Target, a PAS domain-containing protein from Gammaproteobacteria (possibly a single domain of it): MNALDRSMAIVELGLDGKVIRANDNFLRIMGYRAEQILGVAHSDLCPTALVRSSAYNEFWGRLRAGEFVSGTFQRIGADGRKVWLEASYSPVMDEQGKVCKVVKFALDVTQKVLQDAEANSKLNALD

Starting design, an 84-residue minibinder: MDLEEIEAIAKNLIRNFKNYRDNQFNLFIMRKIVKLLLRSVREIRERDGDDERAKKVEKALKELLKRVERRLRDGNFSFAKENQ

Computed backbone of the complex, before any changes:
């Protein structure tokens, strides 16, 4: 990895949903050490309710079909902390044109999401 | 990230641009990704010297960046329902 990707989290995922490789920014954001991350399932990084949902299966179906997917996603760090990622998933083709892995680019937007939730919580507490 | 990975990502982004160009948020993320990939390719070229593959990848990324920035500047996005 080069110095230009230090501000963005980058992780490579196999089609089985397991982490192949991750940069230091991803490790720091998610709270993993480098030796812990290999083979971690993407589902282990996601809220349980999401993993059990049909939306999660559809998400991976889109990726395996080669579809670029992006959005703002809640994820679960190694210590159980909630992390919000603004992320883009880019499927990668092998020499035969078949999807062989997915590269994820992510920015940590947890602080923004928490600030927005705090404002909403104050309003909702009156109800 | 090596040149082969950058090229694969660039090809995938180019192939899918027409499917996502009507979502302003996705274009903002794509612009960030393309700028990161461009810096990475330029760093590879500086380190390893000129190489036709690296030149081709950089040219493709520059063209993609122009397309993304032009689309963002046009500002005429449909208000399709967000997929939540």

The site lay mainly on the target's β-strands and adjoining loops, where hydrophobic M8, F68, V103, F105 and L107 were interspersed with polar S70, E86 and S90. The binder covered this surface with helices 1 and 2. All structures were predicted, and the binding outcomes were computed from them rather than measured. Each design carried one new mutation and was compared with the reference, the best design up to that point, beginning with the starting sequence.

E43K reversed a charge on binder helix 2, where the glutamate had no persistent contact with the target. The mutation was predicted to be neutral for binding and was not kept. The pose shifted, but the lysine found no regular partner either, suggesting that this position lay outside the interface.

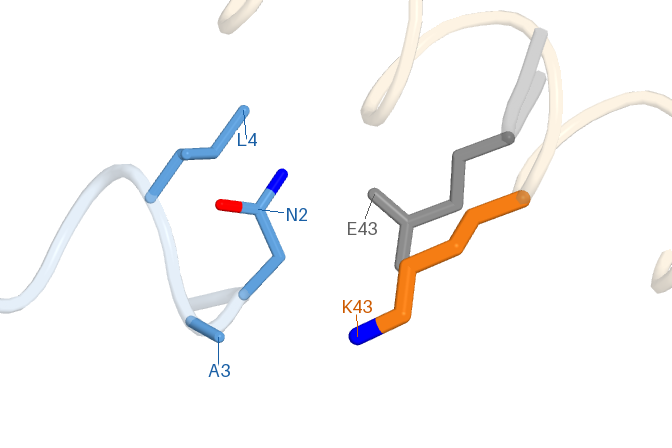
Binder mutation E43K is shown with target N2, A3 and L4, with the old side chain in gray, the new one in orange and target residues in blue. Here and below, any dashes link polar atoms that lie close in one sampled model; the text counts only contacts that most of the models share.

L36I moved the branch point of a helix 2 side chain that rested against target M8 and F105. The binder bearing it was predicted to engage the target about as tightly as the reference, which was retained. In a shifted pose, the isoleucine reached M8 but not F105, so the latter contact appeared dispensable at this position.

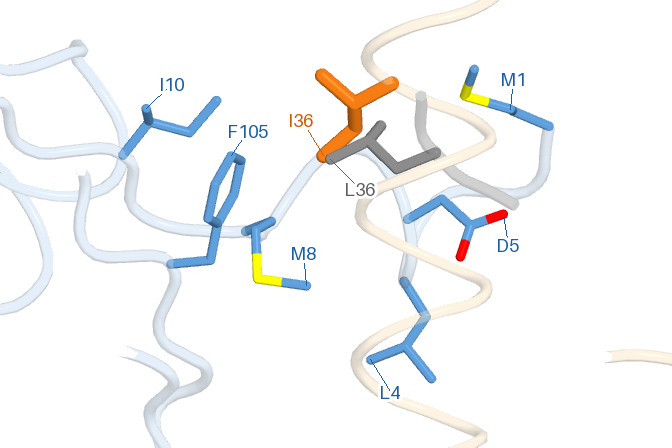
Binder mutation L36I is shown with target L4, M8, I10 and F105.

S40D placed a negative charge on helix 2, replacing a serine that made no lasting contact with the target. With S40D in place, computed binding stayed roughly level, and the reference stood. The design could not be positioned reliably on the target, leaving the aspartate's contacts unknown.

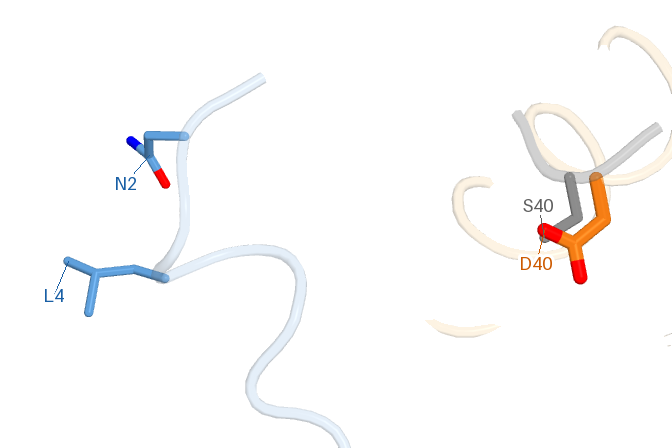
Binder mutation S40D is shown with target N2 and L4.

N26F substituted an aromatic ring for the helix 2 asparagine that hydrogen-bonded to target S70. The prediction was for weakened binding relative to the reference, and the mutation was dropped. No dependable pose emerged. A phenylalanine side chain cannot form that hydrogen bond, and its bulk may also have fitted poorly beside the serine.

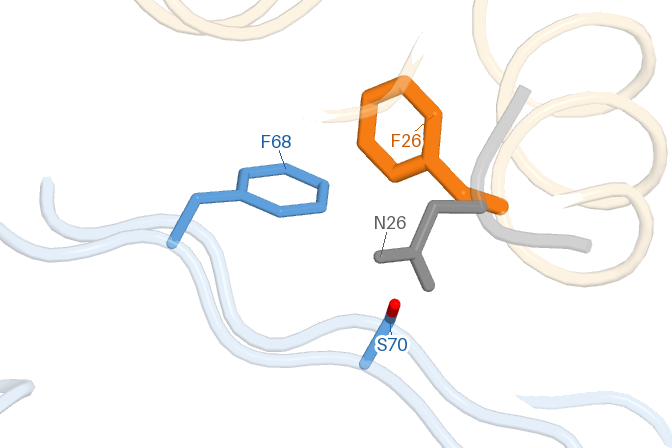
Binder mutation N26F is shown with target F68 and S70.

I9A shortened a helix 1 side chain that lay against target V103 and F105. It ranked as a downgrade to predicted binding, so the isoleucine stayed. The placement of this design was uncertain, but a methyl group was probably too small to cover that hydrophobic patch.

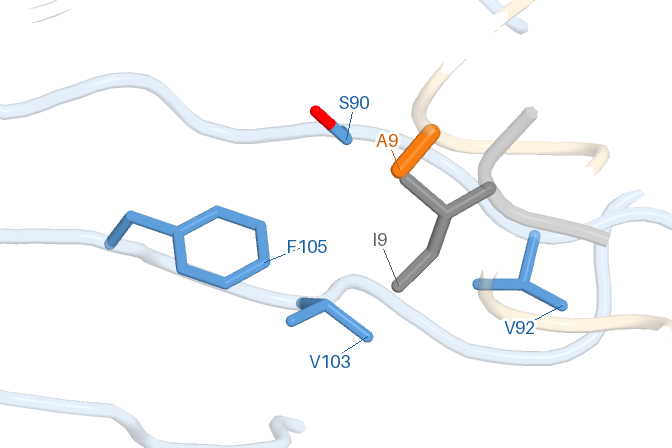
Binder mutation I9A is shown with target S90, V92, V103 and F105.

I33V trimmed a carbon from a helix 2 residue in contact with target F105. This binder was expected to hold the target about as tightly as the reference and did not replace it. The valine still met F105, although the pose moved and binder L36 lost its own contact with that ring. A slightly smaller aliphatic side chain thus seemed sufficient.

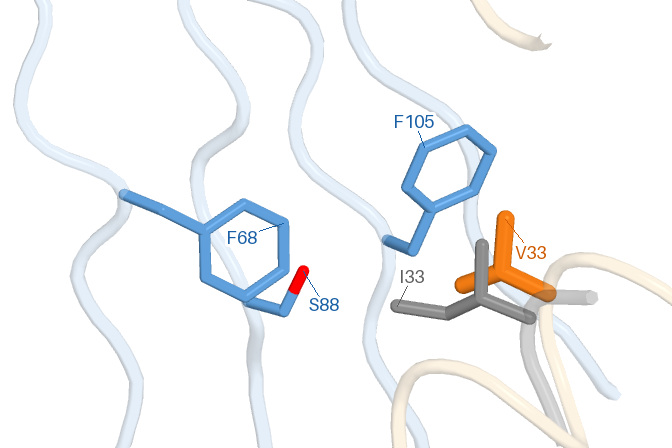
Binder mutation I33V is shown with target F68, S88 and F105.

I9W introduced an indole ring at the helix 1 position where isoleucine touched target V103 and F105. With the tryptophan in place, modelled binding fell, and the design was set aside. It gave no trustworthy pose. Since alanine had also fared worse, the position probably called for a hydrophobic side chain of intermediate size.

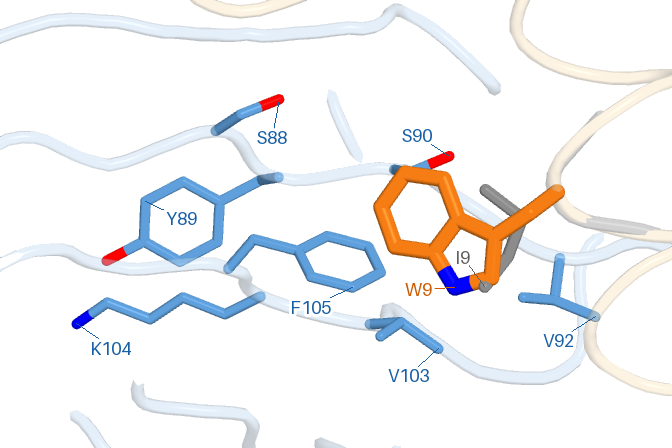
Binder mutation I9W is overlaid on the earlier design's pose, with target S90, V92, V103 and F105.

E5H removed a helix 1 carboxylate that formed salt bridges with target R21 and K101 but also sat near the like charge of target E12. Predicted binding was essentially unchanged, and the reference was kept. The histidine's contacts could not be assigned with confidence. Relief of the repulsion may have offset the loss of the salt bridges.

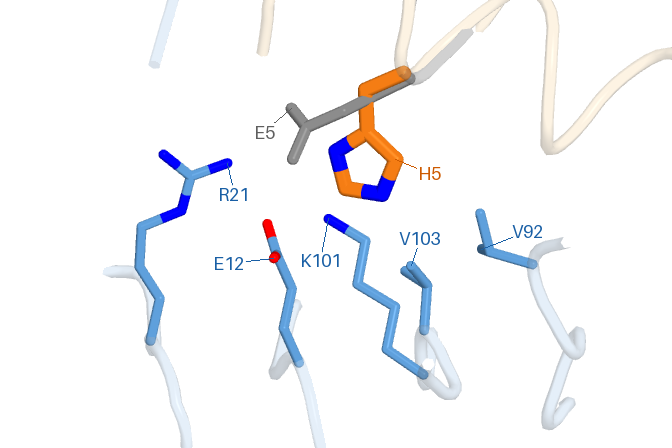
Binder mutation E5H is overlaid on the earlier design's pose, with target E12, R21 and K101.

R39F exchanged a helix 2 arginine, which leaned on target L4, for an uncharged aromatic residue. The mutation was computed to be neutral for binding and was not carried forward. Without a reliable pose, there was no telling whether the ring took over the contact with L4.

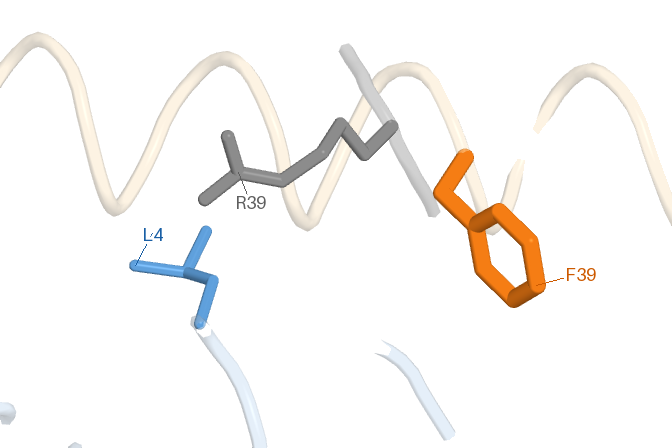
Binder mutation R39F is shown with target L4.

A8Q lengthened a helix 1 residue that only grazed target V92. The binder bearing it was predicted to engage the target far more tightly, and it became the reference. The glutamine lay along target V92 and M93 and hydrogen-bonded to the M93 backbone, probably because it combined the necessary reach with an amide suited to an exposed strand. The pose also shifted: binder Y20 gained a hydrogen bond to target S88 and binder F25 reached target V109, while binder N26 lost its bond to target S70 and binder L36 left target F105. This rearrangement may have contributed to the gain.

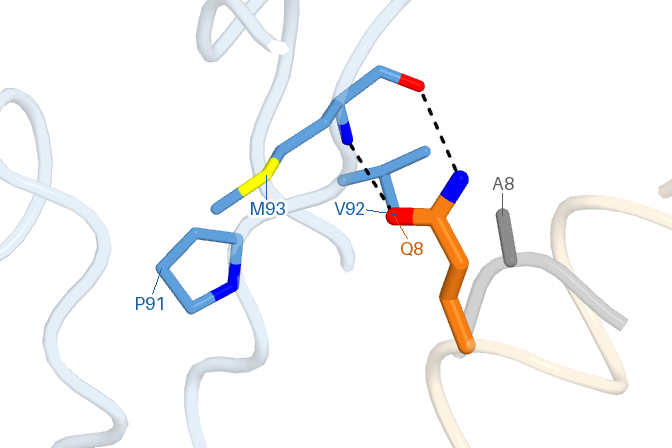
Binder mutation A8Q is shown with target P91, V92 and M93.

I33Y, made on the A8Q background, put a phenol ring where the helix 2 isoleucine met target F105. With this mutation, predicted binding fell sharply, and the isoleucine was retained. No well-defined pose was obtained. Given the earlier tolerance of valine, the likeliest explanation was that tyrosine was too large or too polar for the space beside F105.

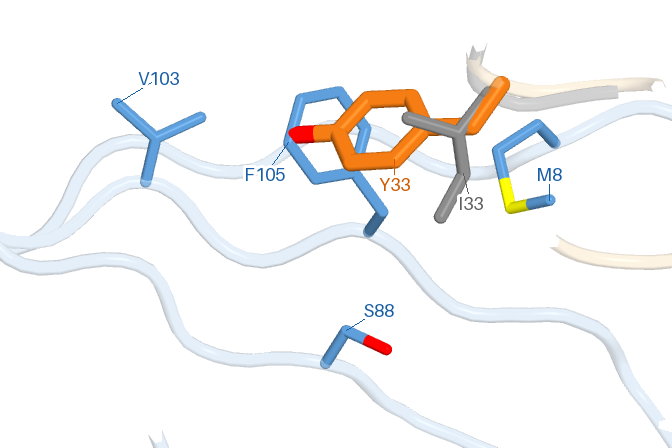
Binder mutation I33Y is overlaid on the earlier design's pose, with target M8, S88, V103 and F105.

F28L replaced a helix 2 phenylalanine that had no consistent partner on the target. The computed outcome was about the same binding as the reference, which stayed in place. The leucine likewise made no sustained contact, suggesting that this side chain contributed little to the interface.

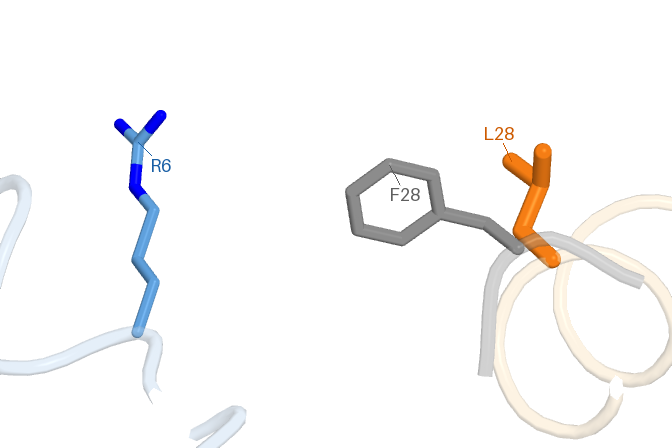
Binder mutation F28L is shown with target R6.

K32Q swapped the helix 2 lysine lying against target M8 for a shorter, neutral amide. It amounted to a downgrade in modelled binding and was discarded. The glutamine only brushed target L4 and M8, so the loss may have reflected poorer packing than the lysine's long aliphatic stem had provided.

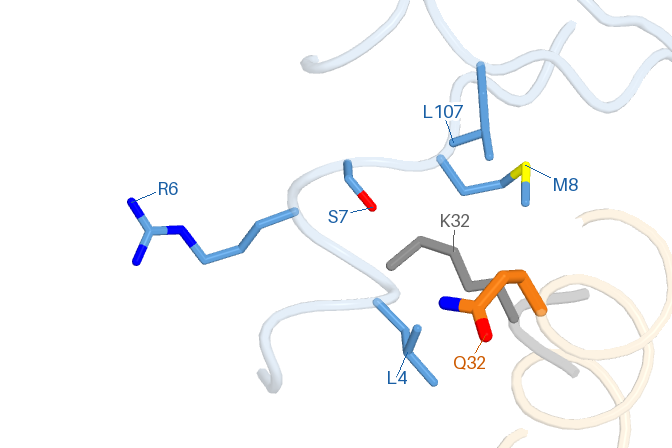
Binder mutation K32Q is shown with target L4, R6, M8 and L107.

N16F installed an aromatic ring on helix 1, where the asparagine sat against target F68. The resulting binder was predicted to engage the target far less tightly than the reference and was not kept. The phenylalanine still touched F68, but the pose changed and binder Y20 lost its hydrogen bond to target S88. The larger side chain may have displaced the helix without gaining a new partner.

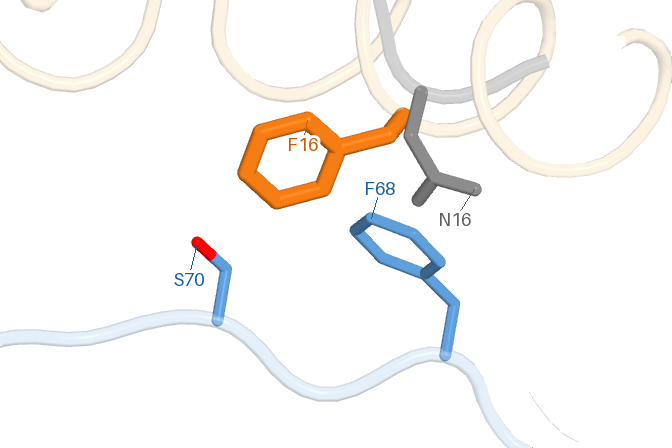
Binder mutation N16F is shown with target F68 and S70.

I29L changed the shape, but not the size, of a helix 2 residue that contacted target E86. With I29L in place, predicted binding rose, and the design carrying A8Q and I29L became the reference. The leucine kept E86 and also reached target M8, A87, S88, F105, A106 and L107. In the adjusted pose, binder Y20 settled against target S70 and binder F25 lost target V109. Branching farther from the backbone apparently let the leucine fit more closely into the strand surface.

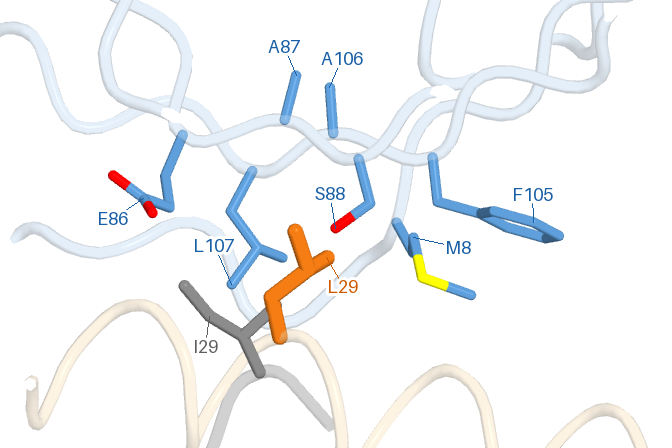
Binder mutation I29L is shown with target M8, E86, A87, S88, F105, A106 and L107.

Y20W enlarged the helix 1 aromatic residue that rested on target F68 and S70. The prediction was for greatly weakened binding relative to the reference, so the tyrosine remained. The tryptophan touched F68, S70 and also S88, but the binder shifted, separating its I9 from target S90 and breaking the hydrogen bond between its N12 and the target P91 backbone. Accommodating the indole seemed to cost contacts farther along the helix.

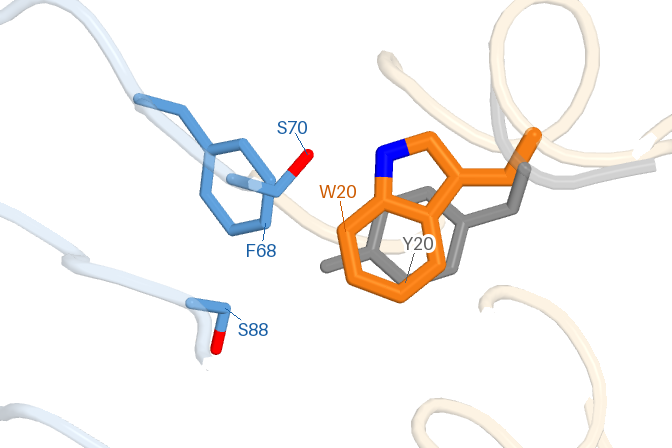
Binder mutation Y20W is shown with target F68, S70 and S88.

F25L put a smaller, aliphatic side chain in place of the helix 2 phenylalanine, which by then contacted target E86 and K112. It was an upgrade to predicted binding and joined A8Q and I29L in the reference. The leucine lay against target E86 and V109, and binder N26 regained its hydrogen bond to target S70. The reduced bulk may have allowed this part of the helix to seat better.

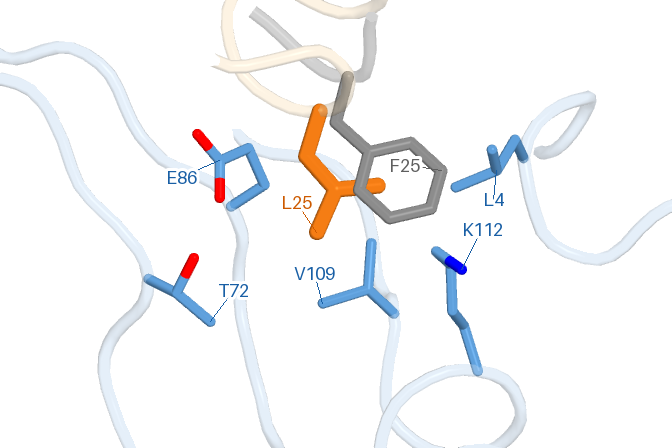
Binder mutation F25L is shown with target T72, E86, V109 and K112.

K32E reversed the charge of the helix 2 lysine, which in this reference touched target M8 and L107. The binder bearing it was expected to engage the target about as tightly as the reference and was not adopted. The glutamate kept only L107. Binder Y20 gained a hydrogen bond to the target S70 backbone, while binder N26 lost its bond to S70 and binder L29 lost target F105. A positive charge therefore seemed unnecessary here. The contacts did not clearly explain why glutamate was tolerated when glutamine, tested on an earlier reference, was not.

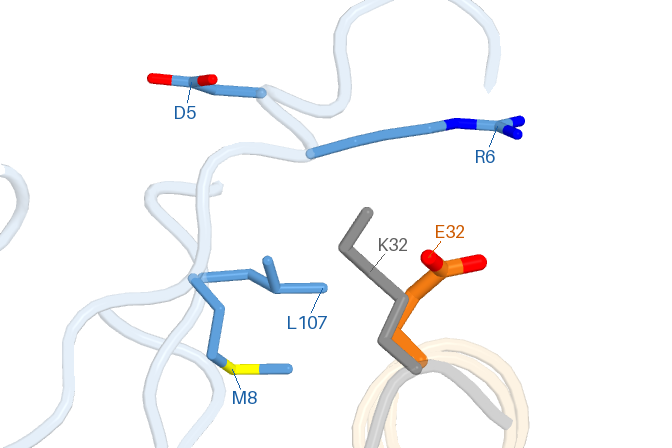
Binder mutation K32E is shown with target D5, R6, M8 and L107.

The best design overall carried A8Q, I29L and F25L. Its interface was modelled with confidence, and it was predicted to bind far better than the starting design.

Final sequence: MDLEEIEQIAKNLIRNFKNYRDNQLNLFLMRKIVKLLLRSVREIRERDGDDERAKKVEKALKELLKRVERRLRDGNFSFAKENQ

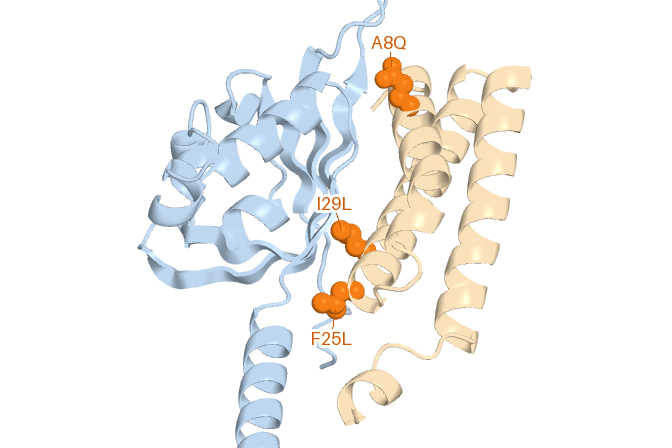
The final complex is shown with the target in pale blue, the binder in pale orange and the side chains that differ from the start as orange spheres.

Taken together, the predictions favored close fit to the target's strands over added bulk. On binder helix 1, they favored a glutamine at position 8 reaching the target M93 backbone, and a medium-sized hydrophobic residue at position 9 over target V103 and F105. Beside target F68, binder N16 and Y20 were preferred to the larger replacements tried. Binder N12 hydrogen-bonded to target S90 and the P91 backbone, although its role was not tested by mutation.

On binder helix 2, the predictions favored leucine at position 25 against target E86 and V109, and leucine at position 29 across the strands bearing target S88 and F105. They also favored asparagine at position 26 as a partner for target S70, and a compact aliphatic residue at position 33 beside target F105. Position 32 appeared to need packing against target M8 or L107 more than a particular charge. The mutations tried at binder positions 5, 28, 36, 39, 40 and 43 made little difference. The changes to avoid, by predicted binding, were alanine at 9, glutamine at 32 and, most consistently, larger aromatic side chains at 9, 16, 20, 26 and 33.